# Nanobody replacements against a cyanobacterial RNA-binding protein

The target was an RNA-binding protein from Cyanophyceae.

Target sequence: MDDKVQQGESWLENLLQLSGLDASVKHEAAHMADDGSCWIEIDASSLTPEQIQALTGSHGEVLDSMQYLINTTLNLGKQEGSQQPYTIELNGYRARRQAELKQIAENAVNRVLETGEEYEIPSLSSAERRQVHTYLKDYEHIKTESRGQEPDRRLVVRRLD

Starting nanobody, numbered sequentially like the target: QVQLQESGGGLVQAGGSLRLSCKASGITVSNLAMTWYRQAPGKERELVALIIPGGFTLTVDSVKGRFTISRDNVQNTVYLEMNNLKPEDTAVYYCNAHDEETGKNYWGQGTQVTVSS

Computed backbone of the complex, before any changes:
Amino acid sequence: MDDKVQQGESWLENLLQLSGLDASVKHEAAHMADDGSCWIEIDASSLTPEQIQALTGSHGEVLDSMQYLINTTLNLGKQEGSQQPYTIELNGYRARRQAELKQIAENAVNRVLETGEEYEIPSLSSAERRQVHTYLKDYEHIKTESRGQEPDRRLVVRRLD
Amino acid sequence: QVQLQESGGGLVQAGGSLRLSCKASGITVSNLAMTWYRQAPGKERELVALIIPGGFTLTVDSVKGRFTISRDNVQNTVYLEMNNLKPEDTAVYYCNAHDEETGKNYWGQGTQVTVSS
Repeated sequence: MDDKVQQGESWLENLLQLSGLDASVKHEAAHMADDGSCWIEIDASSLTPEQIQALTGSHGEVLDSMQYLINTTLNLGKQEGSQQPYTIELNGYRARRQAELKQIAENAVNRVLETGEEYEIPSLSSAERRQVHTYLKDYEHIKTESRGQEPDRRLVVRRLD
Repeated sequence: QVQLQESGGGLVQAGGSLRLSCKASGITVSNLAMTWYRQAPGKERELVALIIPGGFTLTVDSVKGRFTISRDNVQNTVYLEMNNLKPEDTAVYYCNAHDEETGKNYWGQGTQVTVSS
């Protein structure tokens, strides 16, 4: 592990402390993933279920916001090739949700291809909509777009004629 | 065309108050993570406060209890209410909008806040 891991861990611990939460980083879980992202995990062992929910958000939006902040702050002013992407995990949320989103995306494609009608996926966070857009990007004859305003913003999957 | 315009900065005595505004066009502030950053002379740009879709907010400890971020979805504007200002709050304040769905970032030009003792 290099100094990028230490930078990310220190930044996240400082954010958690500044937010007034008695939470720390799970240092043994930190690692560089195969996609080049530095994974950093919040240690849930000292948190109540209510605190875990508050740090996660209903659909991961709080966790996503912390991830946005670390990426923006630690990469500010750096050129594209010098940037270090970070992923913030809490209580297995991202791994579990990633599998769920893949299933949701594939179900939506199957529904659209079977019926010919567009299909709306409600209740996804902005990061989740990005993941589904990315999963579906390479599907031939499928187009996705988001409609509406938060909190009712939805991902629409449709066939491209 | 996306544009963020900060306003409300200026010279203020220590202990005073200011309200910064970030008016957006070409995007909808309720759909995006909206952030205030500041940059003091000779220092790196640092986080001050954030508001995300759904209304959750964060404020860094150095300004907690003194600064409040909020948003007005009708006016498409994000605010930073700054109270009990200190000379160390002197900086250029920047509004940032991040669209997690597209990965795009938008920055304003900044507004100067100067706090005299």

All structures and binding effects described here were computed, and none was measured.

## Trial 1: I52→G

Binder I52, in CDR2, packed against target E61, V62 and S65. With glycine there, computed binding went up sharply, and this variant became the parent sequence. G52 only grazed S65, while binder T35 gained a hydrogen bond to target Y68 and binder Y37 reached target L76. Removing the branched side chain probably let the nanobody settle better against this helix.

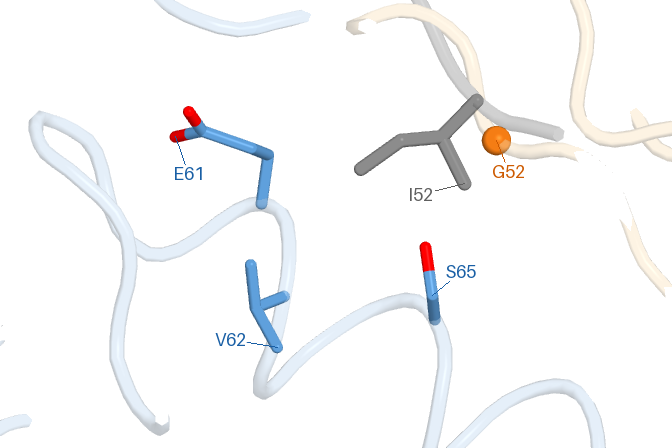
I52→G beside target E61, V62 and S65, with the old side chain in gray, the new residue in orange and target residues in blue. The close-ups each come from a single predicted structure, whose polar contacts are dashed; the description keeps to bonds found in a majority of the models.

## Trial 2: L58→M and E101→D

Binder L58 (CDR2) rested on target L15. Binder E101 (CDR3) formed salt bridges with target R129 and R153 and a hydrogen bond with S146. The calculation strongly disfavored the pair and gave no reliable pose. The shorter aspartate may have fallen short of these partners, although methionine could also have been responsible.

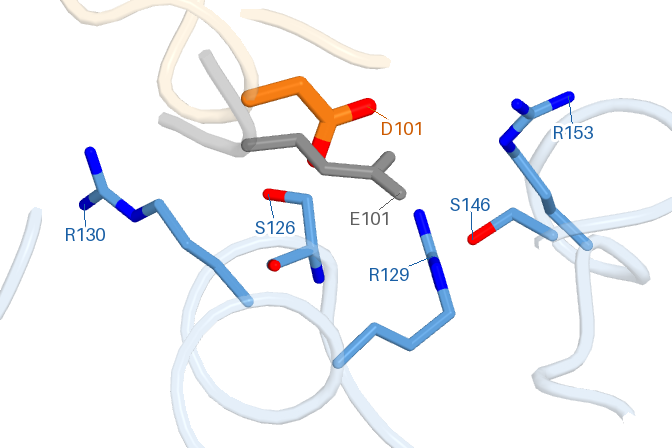
E101→D with target S126, R129, R130, S146 and R153.

## Trial 3: H98→Y and G103→L

In CDR3, H98 lay against target Y68 and G103 brushed target R130. Predicted affinity decreased greatly. Y98 contacted target N71 instead, L103 met target P85 and R130, and binder T35 lost its hydrogen bond. The added bulk may have disturbed the fit around Y68.

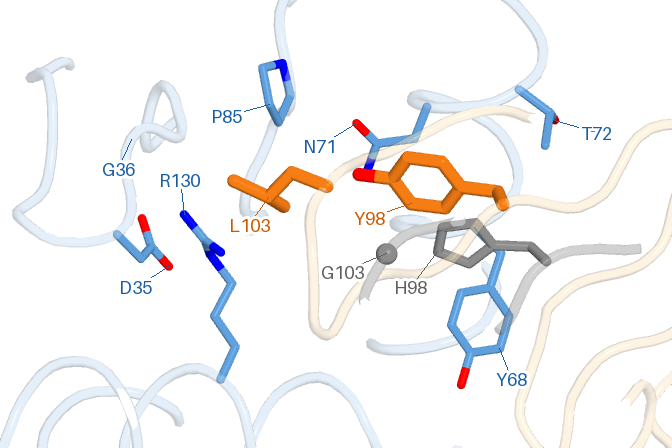
H98→Y and G103→L near target Y68, N71, P85 and R130.

## Trial 4: N31→S

Binder N31, in CDR1, packed against target E150. Serine was expected to hurt binding. It kept that contact, so the contacts did not explain the loss.

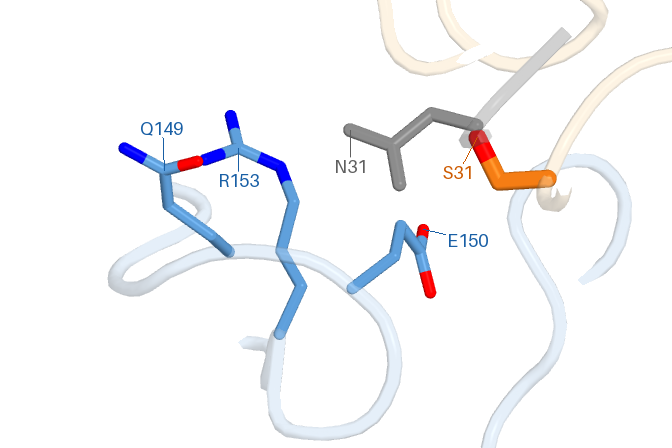
N31→S with target Q149, E150 and R153.

## Trial 5: L50→I and L58→K

These CDR2 leucines covered hydrophobic target residues, L50 touching Y68 and L69, and L58 touching L15. Computed binding went down steeply, and no dependable pose emerged. A charged lysine probably suited this patch poorly, though isoleucine's different branching could have contributed.

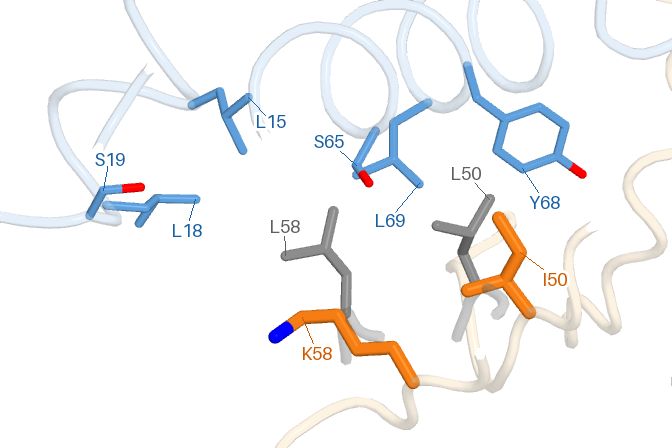
L50→I and L58→K near target L15, L18, Y68 and L69.

## Trial 6: F56→R and G103→L

Binder F56 (CDR2) packed against target V62, and G103 lightly touched target R130. The combination was disfavored by the calculation. R56 contacted target E61 without a salt bridge, and L103 again met P85 and R130. As in trial 3, the binder T35 hydrogen bond and the L58 contact with target L15 disappeared, hinting at an effect of the shared leucine that neither trial isolated.

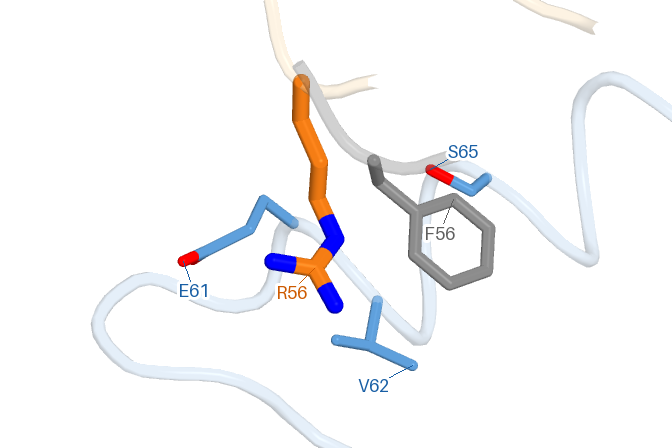
F56→R with target E61, V62 and S65.

## Trial 7: N105→I

Binder N105, in CDR3, made glancing contact with target Y68 and T72. Isoleucine decreased predicted affinity. It only grazed T72, apparently gaining little packing in exchange for the polar amide.

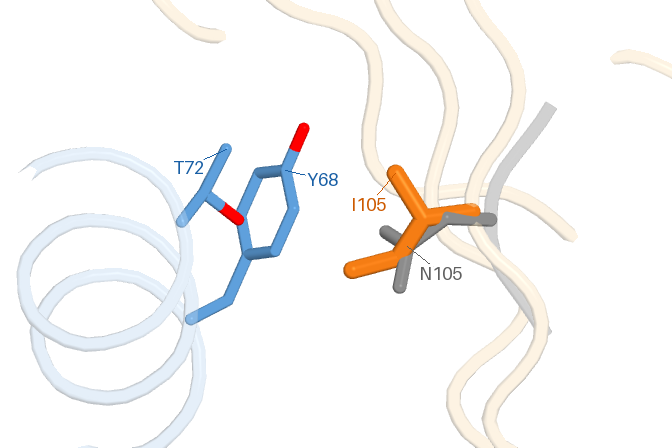
N105→I with target Y68 and T72.

## Trial 8: T59→I, E100→T and T102→Y

Binder T59 (CDR2) skimmed target L18. In CDR3, E100 packed against target S126 and A127, and T102 skimmed R130. Together the replacements were expected to hurt binding badly, and the pose became uncertain. Altering both neighbors of binder E101 may have unsettled its salt bridges, but no single cause could be assigned.

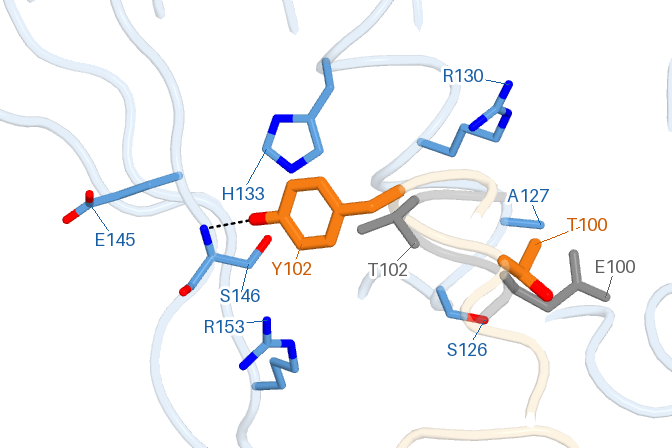
E100→T and T102→Y near target S126, A127, R130 and H133.

## Trial 9: N31→I

Binder N31, which lay against target E150, was replaced with a hydrophobic residue. Computed binding went down. I31 kept the contact, and binder E101 now sat near the like-charged E150. Because serine also lost ground without that repulsion, asparagine's particular shape and polarity may have mattered.

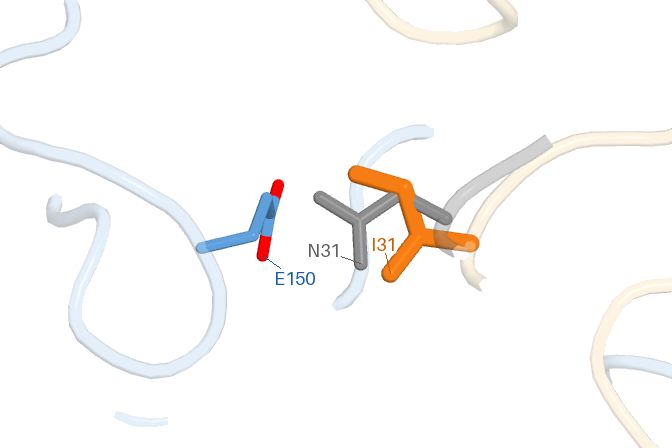
N31→I beside target E150, with the old binder laid onto the new pose.

## Trial 10: T35→N

Binder T35, in CDR1, was hydrogen-bonded to target Y68. Asparagine was heavily disfavored by the calculation, leaving no trustworthy pose. Although it can also form hydrogen bonds, its larger side chain may not have fitted beside the tyrosine.

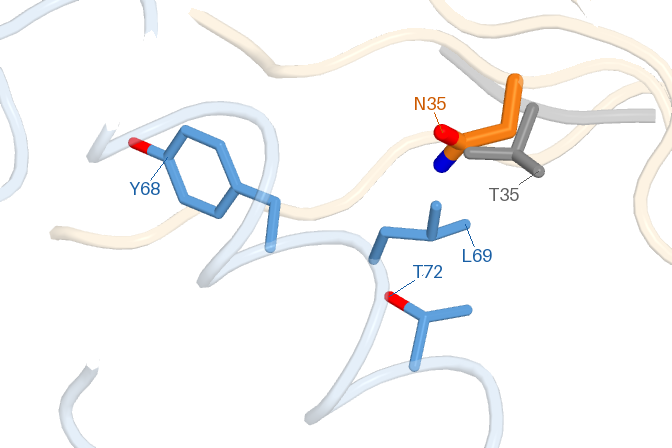
T35→N with target Y68, L69 and T72.

## Trial 11: N105→H

Histidine replaced binder N105, which touched target Y68 and T72 only lightly. Predicted affinity decreased. H105 packed against both, so added contact did not ensure a gain. Taken with the isoleucine result, this suggested a preference for the small amide.

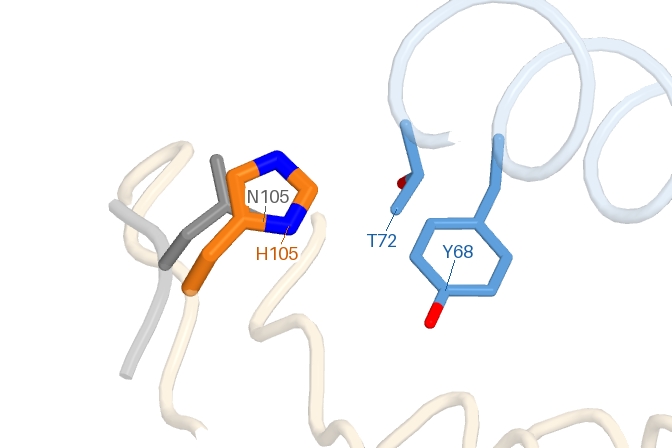
N105→H with target Y68 and T72.

## Trial 12: N96→G

Binder N96, at the base of CDR3, formed a hydrogen bond with target Y68. Computed binding went down by a wide margin. Glycine made no lasting target contact, and the lost bond, perhaps with a looser loop, was the likely cause.

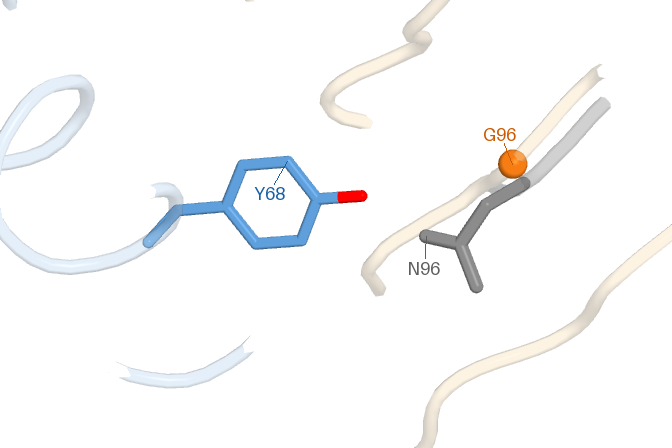
N96→G with target Y68.

## Trial 13: T57→I and G103→E

Binder T57 (CDR2) had no persistent target contact, and G103 brushed target R130. The pair was expected to help binding and was carried into the parent sequence. E103 packed against R130 and formed a salt bridge with it, which leucine had been unable to offer, while I57 stayed off the target. The charge pairing was the likelier explanation, though it was not tested alone.

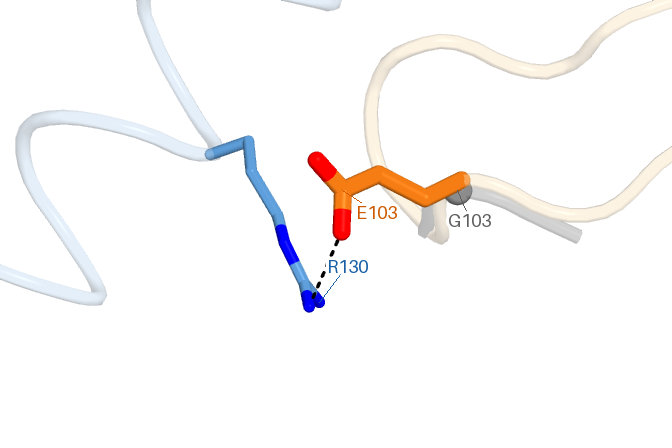
G103→E with target R130.

## Trial 14: K104→E

Binder K104, in CDR3, had no stable contact with the target. Reversing its charge decreased predicted affinity markedly. E104 made no contact either, and small rearrangements around CDR2 did not account for the loss. Another negative charge may have destabilized a loop already holding E100, E101 and E103.

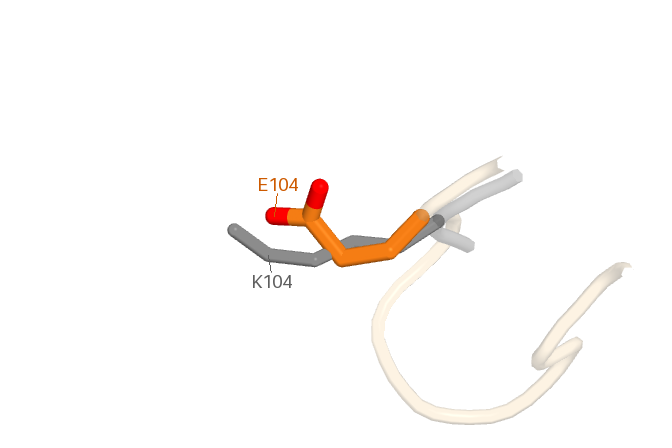
K104→E, with no target residue close enough to be drawn.

## Trial 15: E100→L

Binder E100 packed against target S126 and A127 but sat near the like-charged D64. Leucine was strongly disfavored by the calculation. It removed the repulsion yet only grazed target D64, Y68, S126, A127 and R130. Glutamate's closer packing in these largely polar surroundings apparently outweighed its charge penalty.

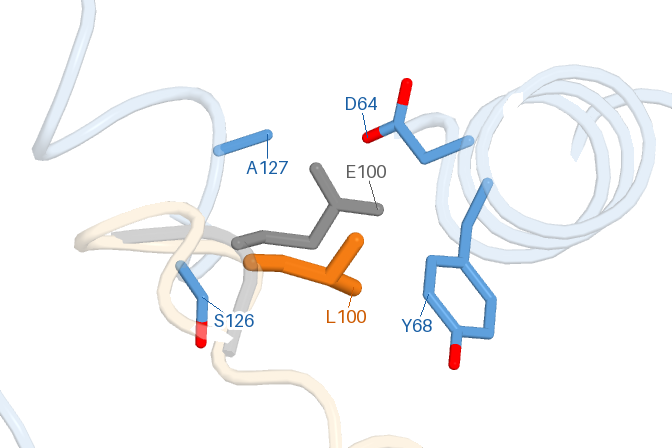
E100→L with target D64, Y68, S126 and A127.

## Trial 16: L32→Y, A33→I and L58→F

In CDR1, L32 had no persistent target contact and A33 lay against target Y68. Binder L58 touched target L15 and L18. Predicted affinity increased greatly, and all three replacements entered the parent sequence.

Y32 remained off the target, I33 packed against Y68, and F58 covered L15 and L69. Binder F56 gained contacts with target L15, S65 and M66, while binder T35 lost its hydrogen bond. Fuller coverage of the hydrophobic patch probably drove the gain, but the replacements were not separated.

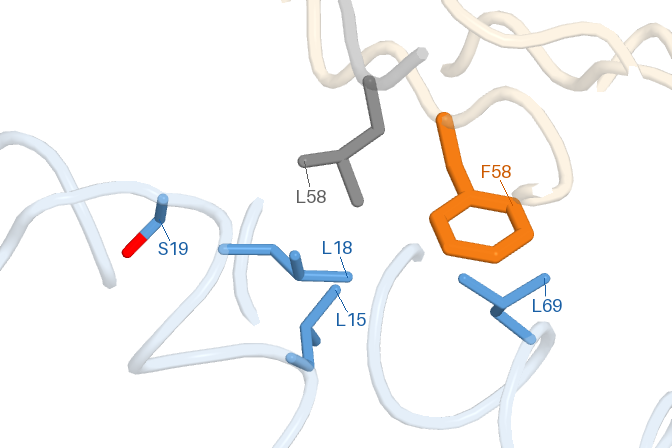
L58→F with target L15, L18, S19 and L69.

## Trial 17: G54→L

Binder G54, in CDR2, skimmed target E61 and V62. With leucine, computed binding went down sharply. L54 packed against target E61 and P151 and hydrogen-bonded to E61 through its backbone, but the pose shifted and binder F56 lost target L15, M66 and L69. The side chain seemed to pull CDR2 away from the hydrophobic patch.

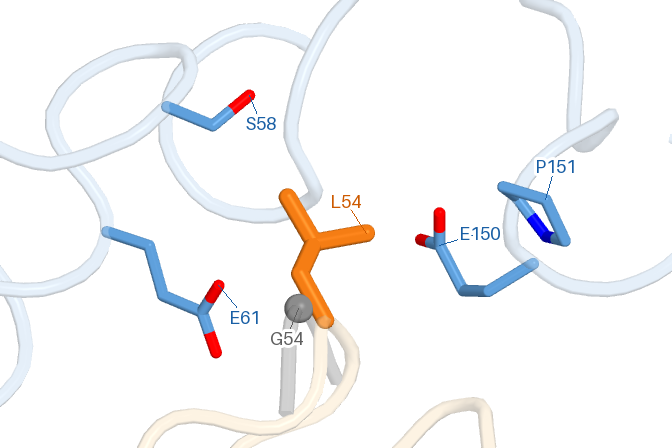
G54→L near target E61, E150 and P151, with the old binder laid onto the new pose.

## Final design

The best design came from trial 16 and carried L32→Y, A33→I, I52→G, T57→I, L58→F and G103→E. Its modelled interface was confident, and its predicted affinity was far above that of the starting nanobody.

Final sequence: QVQLQESGGGLVQAGGSLRLSCKASGITVSNYIMTWYRQAPGKERELVALIGPGGFIFTVDSVKGRFTISRDNVQNTVYLEMNNLKPEDTAVYYCNAHDEETEKNYWGQGTQVTVSS

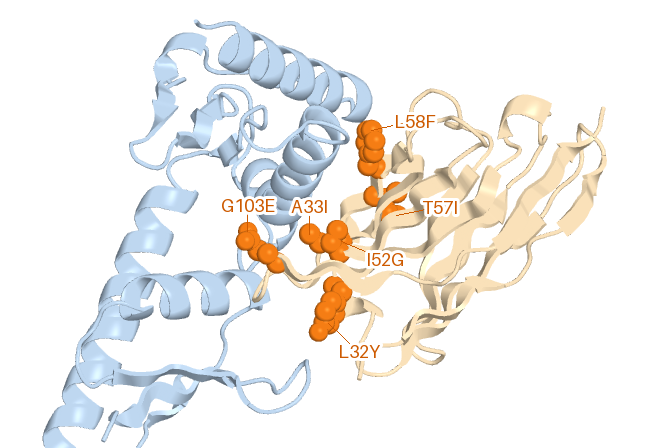
The whole final complex, with the target in pale blue, the binder in pale orange and side chains that differ from the start as orange spheres.

## What the predictions favored

On the target's helical face, the predictions favored hydrophobic and aromatic side chains. Binder F56 and F58, with L47 and L50, covered the patch around target L15, V62, M66 and L69. Binder I33, L50 and H98 surrounded target Y68, and binder Y37 rested on T72. Glycine was preferred to isoleucine at binder position 52 and to leucine at 54.

At the target's basic patch, the predictions favored glutamates. Binder E101 paired with target R129 and R153 and hydrogen-bonded to H133 and S146, binder E103 paired with R130, and binder E100 packed against S126 and A127.

The calculation disfavored leucine at binder position 100, glutamate at 104, and every replacement tried for binder N31, T35, N96 and N105. Variants with a positive charge at binder position 56 or 58, aspartate at 101 or leucine at 103 were also disfavored, although each carried another replacement as well.